Nanobody designs against a bacterial nucleotidyltransferase domain protein

The surface covered by the binder combines a helical face, rich in aromatic and acidic side chains, with an adjoining strand and nearby loops. It belongs to a bacterial polymerase beta nucleotidyltransferase domain-containing protein, of which the sequence below may be a single domain.

Target sequence: MRYRQTVLEREDEFMVKQYAMKALKKLRELLVRNFPEYVDRVILYGSQIDGKSKDYSDYDILVILKKPYDWKLKNEIYDKTWEIDFEYDILTDIRLISDYELETVKGKQSFISDALERGIVL

Starting nanobody (VHH) sequence: QVQLQESGGGLVQAGGSLRLSCAASGRISDFYNVGWFRQAPGKEREFVAAIRWSDDRTKYVDSVKGRFTISRDNSKNTVYLEMNSLKPEDTAVYYCGAKDPGGGTGISAENYDYWGQGTQVTVSS

Here is the predicted structure of the unmutated complex.
Amino acid sequence: MRYRQTVLEREDEFMVKQYAMKALKKLRELLVRNFPEYVDRVILYGSQIDGKSKDYSDYDILVILKKPYDWKLKNEIYDKTWEIDFEYDILTDIRLISDYELETVKGKQSFISDALERGIVL
Amino acid sequence: QVQLQESGGGLVQAGGSLRLSCAASGRISDFYNVGWFRQAPGKEREFVAAIRWSDDRTKYVDSVKGRFTISRDNSKNTVYLEMNSLKPEDTAVYYCGAKDPGGGTGISAENYDYWGQGTQVTVSS
């Protein structure tokens, strides 16, 4: 009984994660298509990887950009991510950092290190 | 400093309707989005709905889709939550939250920068 219950619970968790991964890979594709000169890597990190996620937790996404960006580009990228959130009914939290900024104190932030060391590149 | 004030809560029977208001003391149009959250006793504050200020795109938690509507009135610097077909499980303190443009796009409660004091909604069976 306990073994069968555990297997069913894992199948449910697996299906939820697979659906979310599908949505997140579509997010990466959308960003690369719309911002080809800017997007370098799109990385899933945080509690969703560690299995410590709570109900209504965001999927933490780091977008690494090839070039510096301004507020206008940031908002355009953010607007695209809501398209995926809406279409796939998921919650994402998108953060941006440029390659140039990775070499500064901004690149030393703990969530940057977490993403680069333990994240899933999408 | 921005302050948010919720109003419109109360006691209502199941199937009834309420309209919550969130009035801001500063320019609410300076935020990336504004959201409604709720917290029942012994539970974490959970997302209900959000509206992106630039274009009025909305997001809802599944349990309220088709029953709740988030909207805004720029002239009154106010965001609304119209709640229809209310159920006992909608009973909670409802909070309005606002999120600055920086710091990411998350709509979970921990990502919001400003909060009101909350308004109680009680739905009797």

Numbering is sequential along each chain and follows no antibody scheme. The target's helical face includes Tyr78, Asp79, Trp82, Glu83, Asp85 and Phe86, and its strand contributes Leu91 to Arg95. However plausible they look, all structures and binding outcomes here are predicted, not measured.

Each design changes the nanobody's binding loops (CDRs) and is compared with the template, the best design up to that point. The first template is the starting nanobody, which has no reliable placement on the target.

(1) With Ile51Leu and Arg52Thr in CDR2 and Gly103Leu in CDR3, the design comes out behind in the prediction. Neither it nor the template can be positioned with confidence, so there are no contacts to explain the difference. The starting nanobody remains the template.

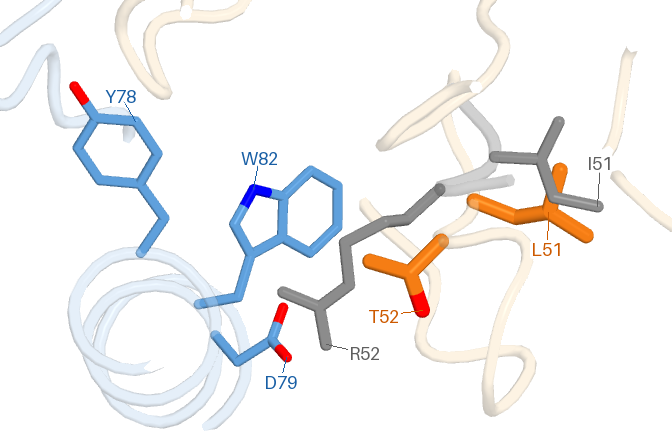
Arg52Thr and Ile51Leu near target Tyr78, Asp79 and Trp82, with old side chains in gray, new ones in orange and target residues in blue. Throughout, dashed lines are the polar contacts of just the one model drawn; the text counts only contacts that most of the models share.

(2) Arg52Lys, Gly104Ser and Ile107Val put the design far ahead in the prediction, and a defined pose appears. Binder Lys52 forms a salt bridge with target Asp79 and lies against Trp82, a pairing that suits its charged tip and hydrocarbon stem. In CDR3, Ser104 hydrogen-bonds to target Asp93 and rests on Arg95, while Val107 meets target Leu91 and bonds through its backbone to Asp58. Engaging helix and strand together may explain the gain, although no single change can be credited. All three are carried forward.

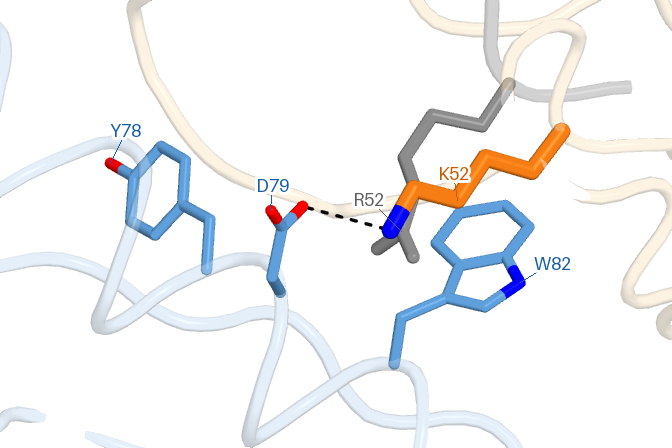
Arg52Lys beside target Tyr78, Asp79 and Trp82.

(3) The combination of Asn33Val, Thr58Val and Ser104Val falls far behind the new template in the prediction and has no dependable pose. In the template, binder Asn33 sits against target Trp82, and binder Thr58 grazes Trp82 and Phe86. Valine cannot reproduce the hydrogen bond from binder Ser104 to target Asp93, which may be part of the cost.

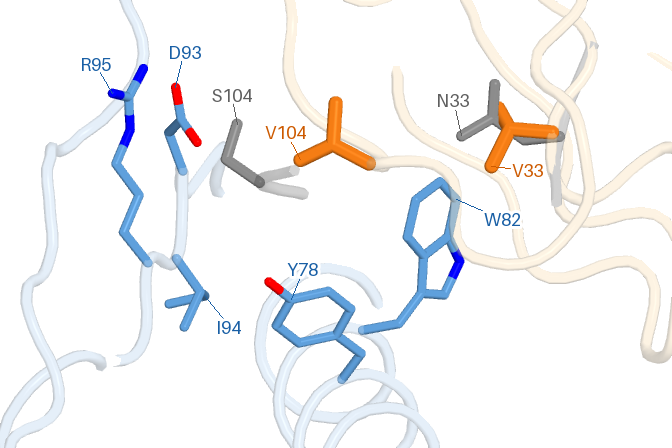
Ser104Val and Asn33Val, overlaid on the template's pose, with target Trp82, Asp93 and Arg95.

(4) Asn33Phe, Lys52Glu and Gly106Asn come out far behind in the prediction, with the placement uncertain. Glutamate puts a negative charge where binder Lys52 pairs with target Asp79, so repulsion is a reasonable suspect. The other changes enlarge residues that contact target Trp82 and Asp93 and could also contribute.

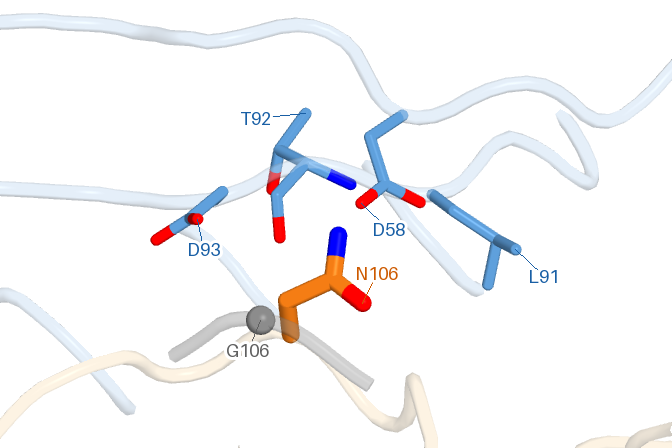
Gly106Asn among target Asp58, Leu91, Thr92 and Asp93.

(5) The prediction places a design with Ser104Arg, Thr105Ala and Ser108Asp far behind, and no clear pose emerges. In the template, binder Thr105 nestles against target Tyr78 and Ile94 and hydrogen-bonds to the Ile94 backbone. Alanine lacks its hydroxyl, while binder Arg104 and Asp108 may meet like charges at target Arg95 and Asp58, respectively.

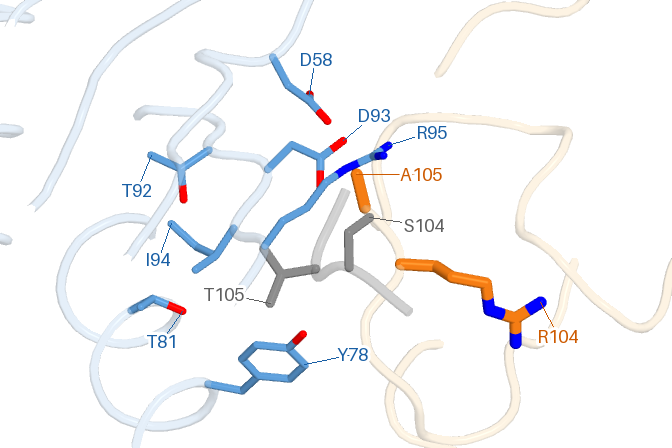
Thr105Ala and Ser104Arg, overlaid on the template's pose, with target Tyr78, Asp93, Ile94 and Arg95.

(6) Arg57Leu, Gly103Leu and Gly106Trp leave the design far behind in the prediction, without a settled pose. The template's Arg57 stretches across target Trp82, Glu83 and Phe86, and its Gly103 and Gly106 make backbone hydrogen bonds to target Tyr78 and Asp93. Bulky replacements for the glycines may prevent such a close approach.

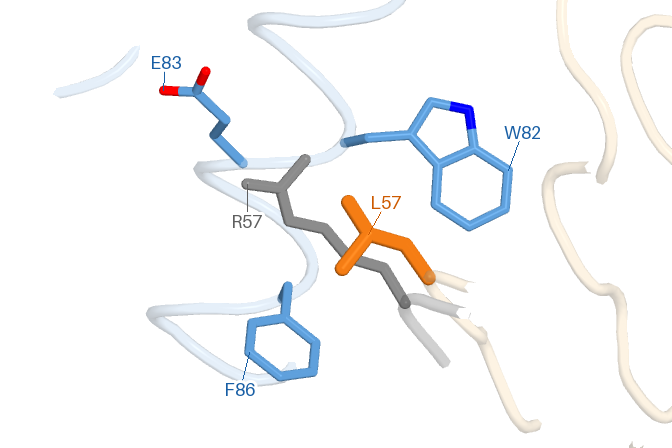
Arg57Leu next to target Trp82, Glu83 and Phe86.

(7) On its own, Gly106His comes out far behind in the prediction. This one change is enough to lose the defined pose, in which the binder's Gly106 backbone bonds to target Asp93. The position probably has little room for a side chain, or needs a backbone shape that glycine adopts most easily.

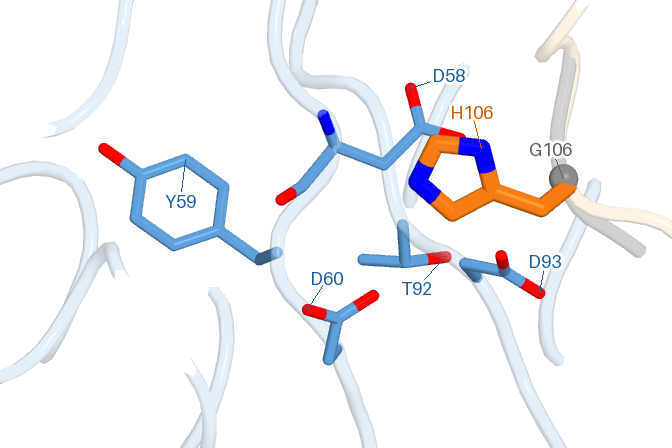
Gly106His, overlaid on the template's pose, with target Asp58, Thr92 and Asp93.

(8) A design carrying Lys52Ile, Gly103Phe and Asn111Ser ends up behind in the prediction. Binder Ile52 still touches target Trp82 but cannot form the salt bridge to Asp79. Binder Phe103 trades a backbone bond to target Tyr78 for contact with Arg95, and binder Ser111 loses a faint contact with Asp93. Elsewhere, binder Tyr32 lets go of target Tyr78 and Trp82. New contacts from binder Phe31 and Arg57 apparently do not compensate.

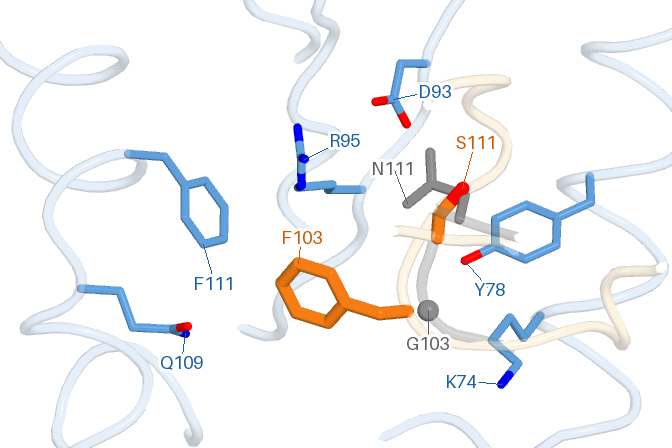
Gly103Phe and Asn111Ser with target Tyr78, Asp93 and Arg95.

(9) Together, Tyr32Thr, Lys59Ile and Gly106Tyr finish far behind in the prediction and give no trustworthy pose. The template's Lys59 lies along target Trp82 and Leu91 and forms a salt bridge with Asp85, which isoleucine cannot do. Given design 7, however, replacing binder Gly106 might alone account for the result.

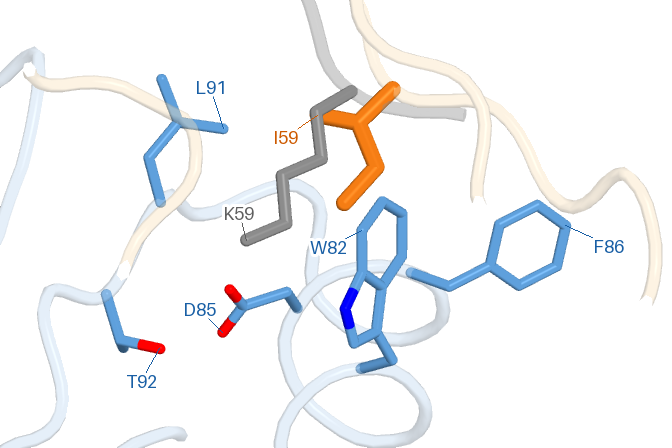
Lys59Ile near target Trp82, Asp85 and Leu91.

(10) With Tyr32Arg, Ser104Arg and Gly106Ser, the design comes out far behind in the prediction and its placement is unresolved. The changes affect residues that hydrogen-bond to target Tyr78 and Asp93. Even serine may be too much at binder position 106, though the two arginines prevent a firm conclusion.

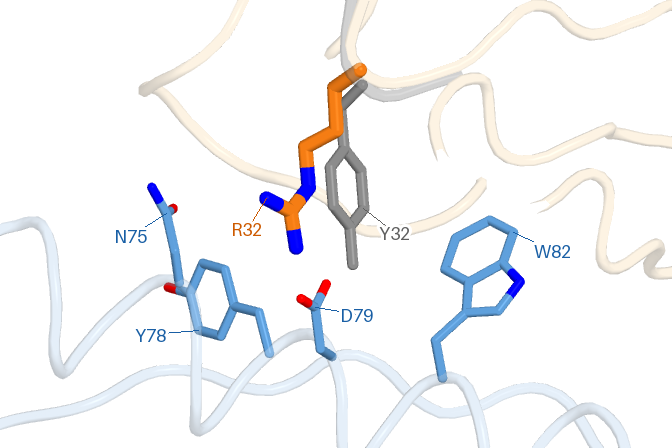
Tyr32Arg, overlaid on the template's pose, with target Asn75, Tyr78, Asp79 and Trp82.

(11) The single CDR1 change Tyr32Asp comes out far ahead in the prediction. Binder Tyr32 rests on target Tyr78 and Trp82 and bonds to the Tyr78 backbone, whereas aspartate gives up these contacts and sits near the like charge of target Asp79. The local contacts therefore do not explain the gain. Binder Thr105 does acquire a hydrogen bond to the backbone of target Thr92, so removing the ring may let CDR3 settle better on the strand. This design becomes the template.

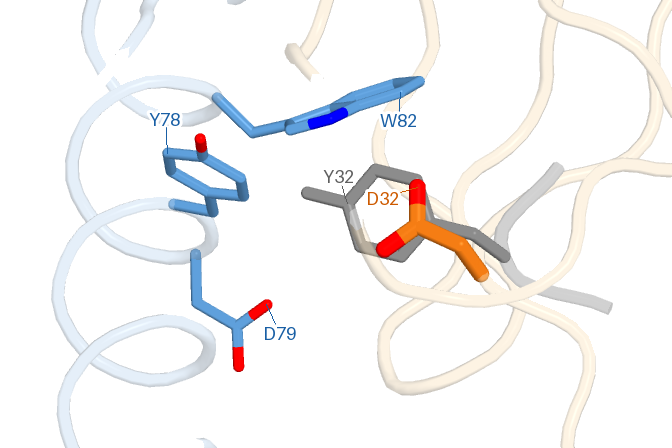
Tyr32Asp beside target Tyr78, Asp79 and Trp82.

(12) Ser104Thr, Thr105Ser and Asn111Asp move the design ahead in the prediction, and the pose shifts. Binder residue 104 leaves target Asp93 and Arg95 to make a backbone hydrogen bond to Trp82. Binder Ser105 keeps the hydroxyl bonds to the backbone of target Thr92 and Ile94, and binder Asp111 adds a salt bridge to target Arg95 despite lying near Asp93. The binder's Gly103 and Gly106 lose their backbone bonds, but its Val107 and Ser108 gain contacts with target Asp93. The benefit may lie in the whole rearrangement, and all three changes enter the template.

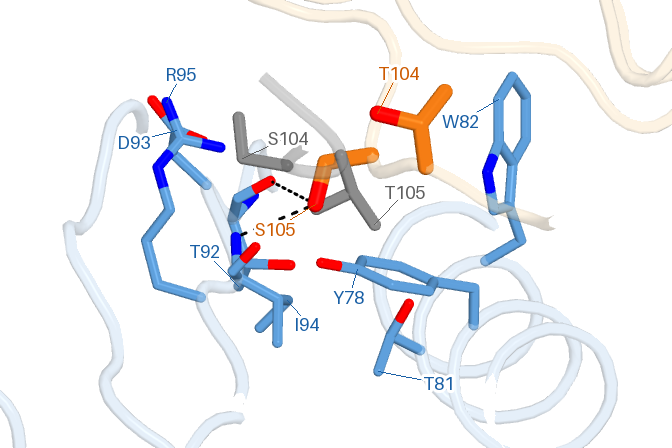
Thr105Ser and Ser104Thr with target Trp82, Thr92, Asp93, Ile94 and Arg95.

(13) For Ile51Thr, Lys52Ala and Gly103Lys, the prediction puts the design far behind, with no firm pose. Binder Ile51 and Gly103 only brush the target in the template. The most evident loss is at binder position 52, where alanine can neither pair with target Asp79 nor offer much surface to Trp82.

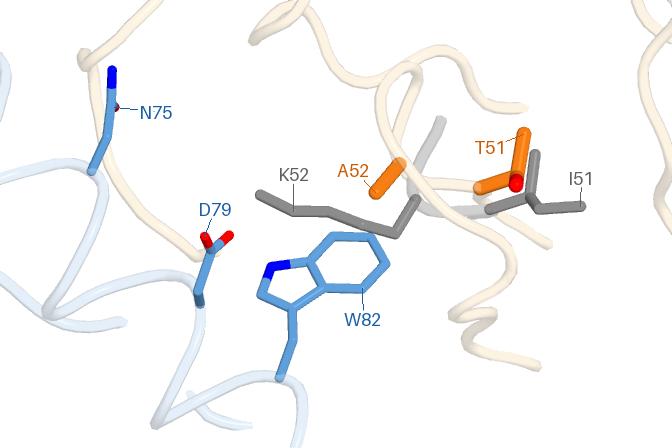
Lys52Ala and Ile51Thr near target Asn75, Asp79 and Trp82.

(14) Lys52Phe, Arg57Tyr and Gly103Glu come out far behind in the prediction, and the binder cannot be placed reliably. Rings replace two flexible, positive side chains that lie on target Trp82, and an acid is added beside an already acidic helix. A poorer charge match is a plausible cause.

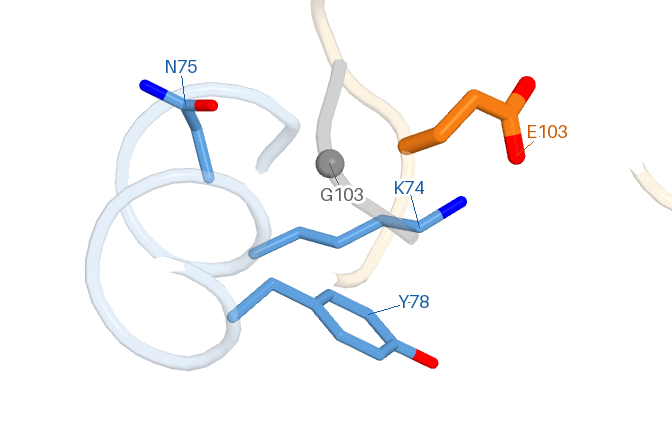
Gly103Glu, overlaid on the template's pose, with target Lys74, Asn75 and Tyr78.

(15) The design with Arg57Glu, Gly103Leu and Val107Thr lands behind in the prediction. Binder Leu103 gains contact with target Tyr78, Asp79 and Trp82 and a backbone bond to Asn75. However, binder residue 57 loses target Trp82 and Glu83, keeping only Phe86, and binder residue 107 keeps Leu91 but loses Asp93. Binder Asp55 also ends up near target Asp79. These costs seem to outweigh the added packing.

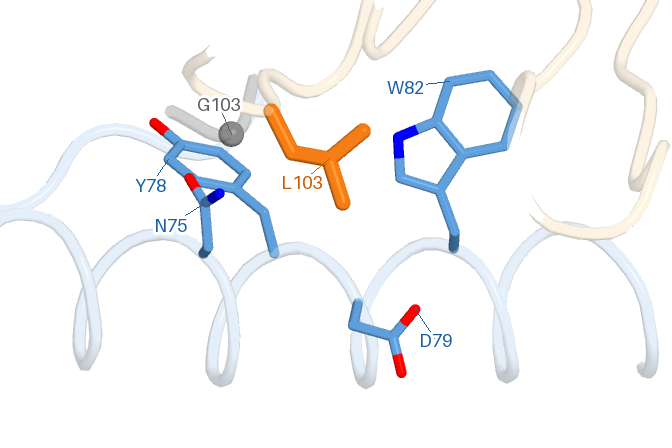
Gly103Leu among target Asn75, Tyr78, Asp79 and Trp82.

(16) Asp32Asn, Lys59Thr and Glu110Lys send the design far behind in the prediction and leave its pose in doubt. Binder Asp32 only skims target Asn75 in the template, but binder Lys59 and Glu110 form salt bridges with target Asp85 and Arg95. Removing one charge and reversing the other probably undermines the hold on both helix and strand.

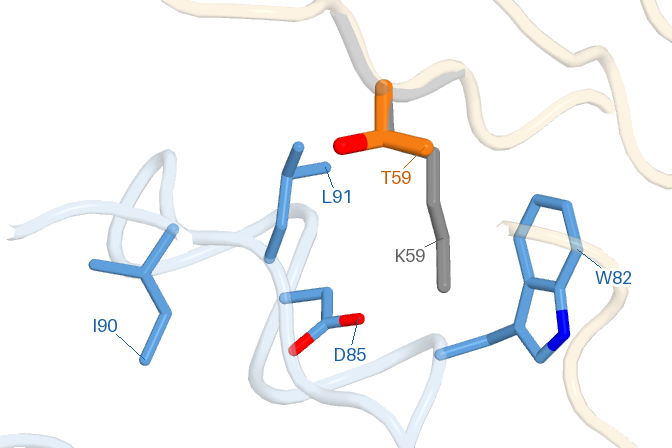
Lys59Thr, overlaid on the template's pose, with target Trp82, Asp85 and Leu91.

(17) With Arg57Glu, Gly102Phe and Gly103Asn, the design comes out far behind in the prediction. Binder Glu57 retains the contacts of arginine, though it brings an acid against target Glu83. Binder Phe102 reaches target Trp71 and Lys74, and binder Asn103 remains peripheral. Further along CDR3, Thr104 and Ser105 lose hydrogen bonds to target Trp82 and Thr92, and binder Val107 leaves target Asp93. This suggests that the new contacts come at the expense of the loop's fit.

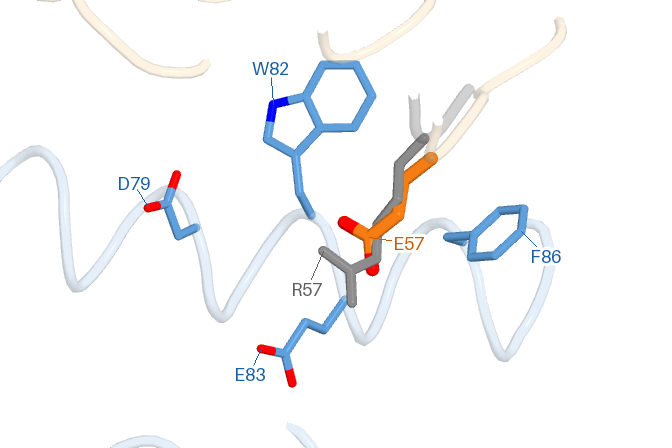
Arg57Glu next to target Asp79, Trp82, Glu83 and Phe86.

(18) Lys59Arg, Ser105Arg and Glu110Val fall far behind in the prediction. Binder Arg59 preserves the contacts of lysine, which points toward CDR3 as the cause. Binder Arg105 contacts target Tyr78, Thr81 and Ile94 but gives up the bonds to the strand's backbone. Both salt bridges to target Arg95 disappear, as do the hydrogen bonds from binder Thr104 and Ser108.

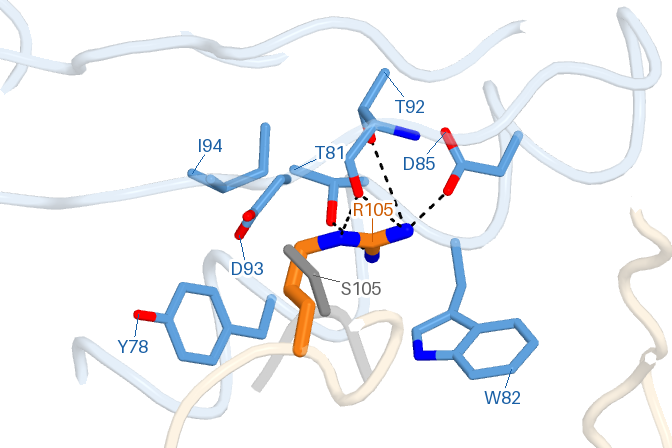
Ser105Arg with target Tyr78, Thr81, Thr92 and Ile94.

Design 12 is the best overall and comes out far ahead of the starting nanobody in the prediction, with a confidently modelled interface. Relative to the start, it carries Tyr32Asp, Arg52Lys, Gly104Thr, Thr105Ser, Ile107Val and Asn111Asp.

Final sequence: QVQLQESGGGLVQAGGSLRLSCAASGRISDFDNVGWFRQAPGKEREFVAAIKWSDDRTKYVDSVKGRFTISRDNSKNTVYLEMNSLKPEDTAVYYCGAKDPGGTSGVSAEDYDYWGQGTQVTVSS

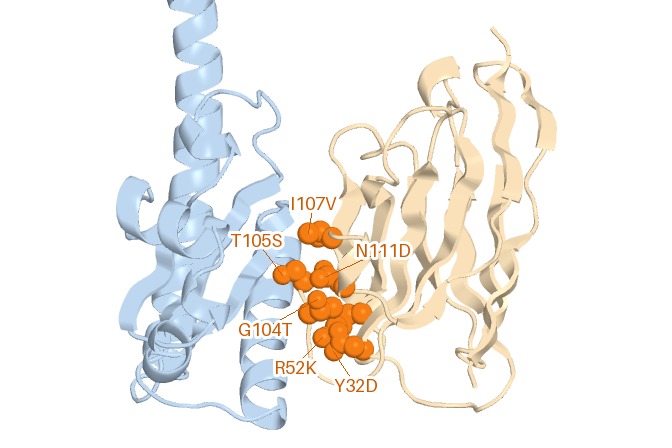
The final complex, with the target in pale blue, the binder in pale orange and side chains that differ from the start as orange spheres.

On the helical face, the predictions favor long, positive side chains that cover target Trp82 and reach the acids around it. Binder Lys52 and Lys59 pair with target Asp79 and Asp85, while binder Arg57 and Asn33 add packing on Trp82. From the framework, Phe47 meets target Leu91 and Lys65 pairs with target Asp89.

In CDR3, they favor compact residues followed by acids. Binder Thr104 bonds through its backbone to target Trp82, a hydroxyl at binder position 105 engages the strand's backbone, and binder Val107 and Ser108 cover target Leu91 and Asp93. Binder Glu110 and Asp111 both pair with target Arg95.

Only two preferences rest on single changes: aspartate over tyrosine at binder position 32, and glycine over histidine at 106. On the less direct evidence of combined changes, the predictions disfavor replacing binder Gly103 or Gly106, removing positive charge at binder positions 52, 57 or 59, and adding bulk to CDR3 at the cost of its hydrogen bonds and salt bridges to the strand.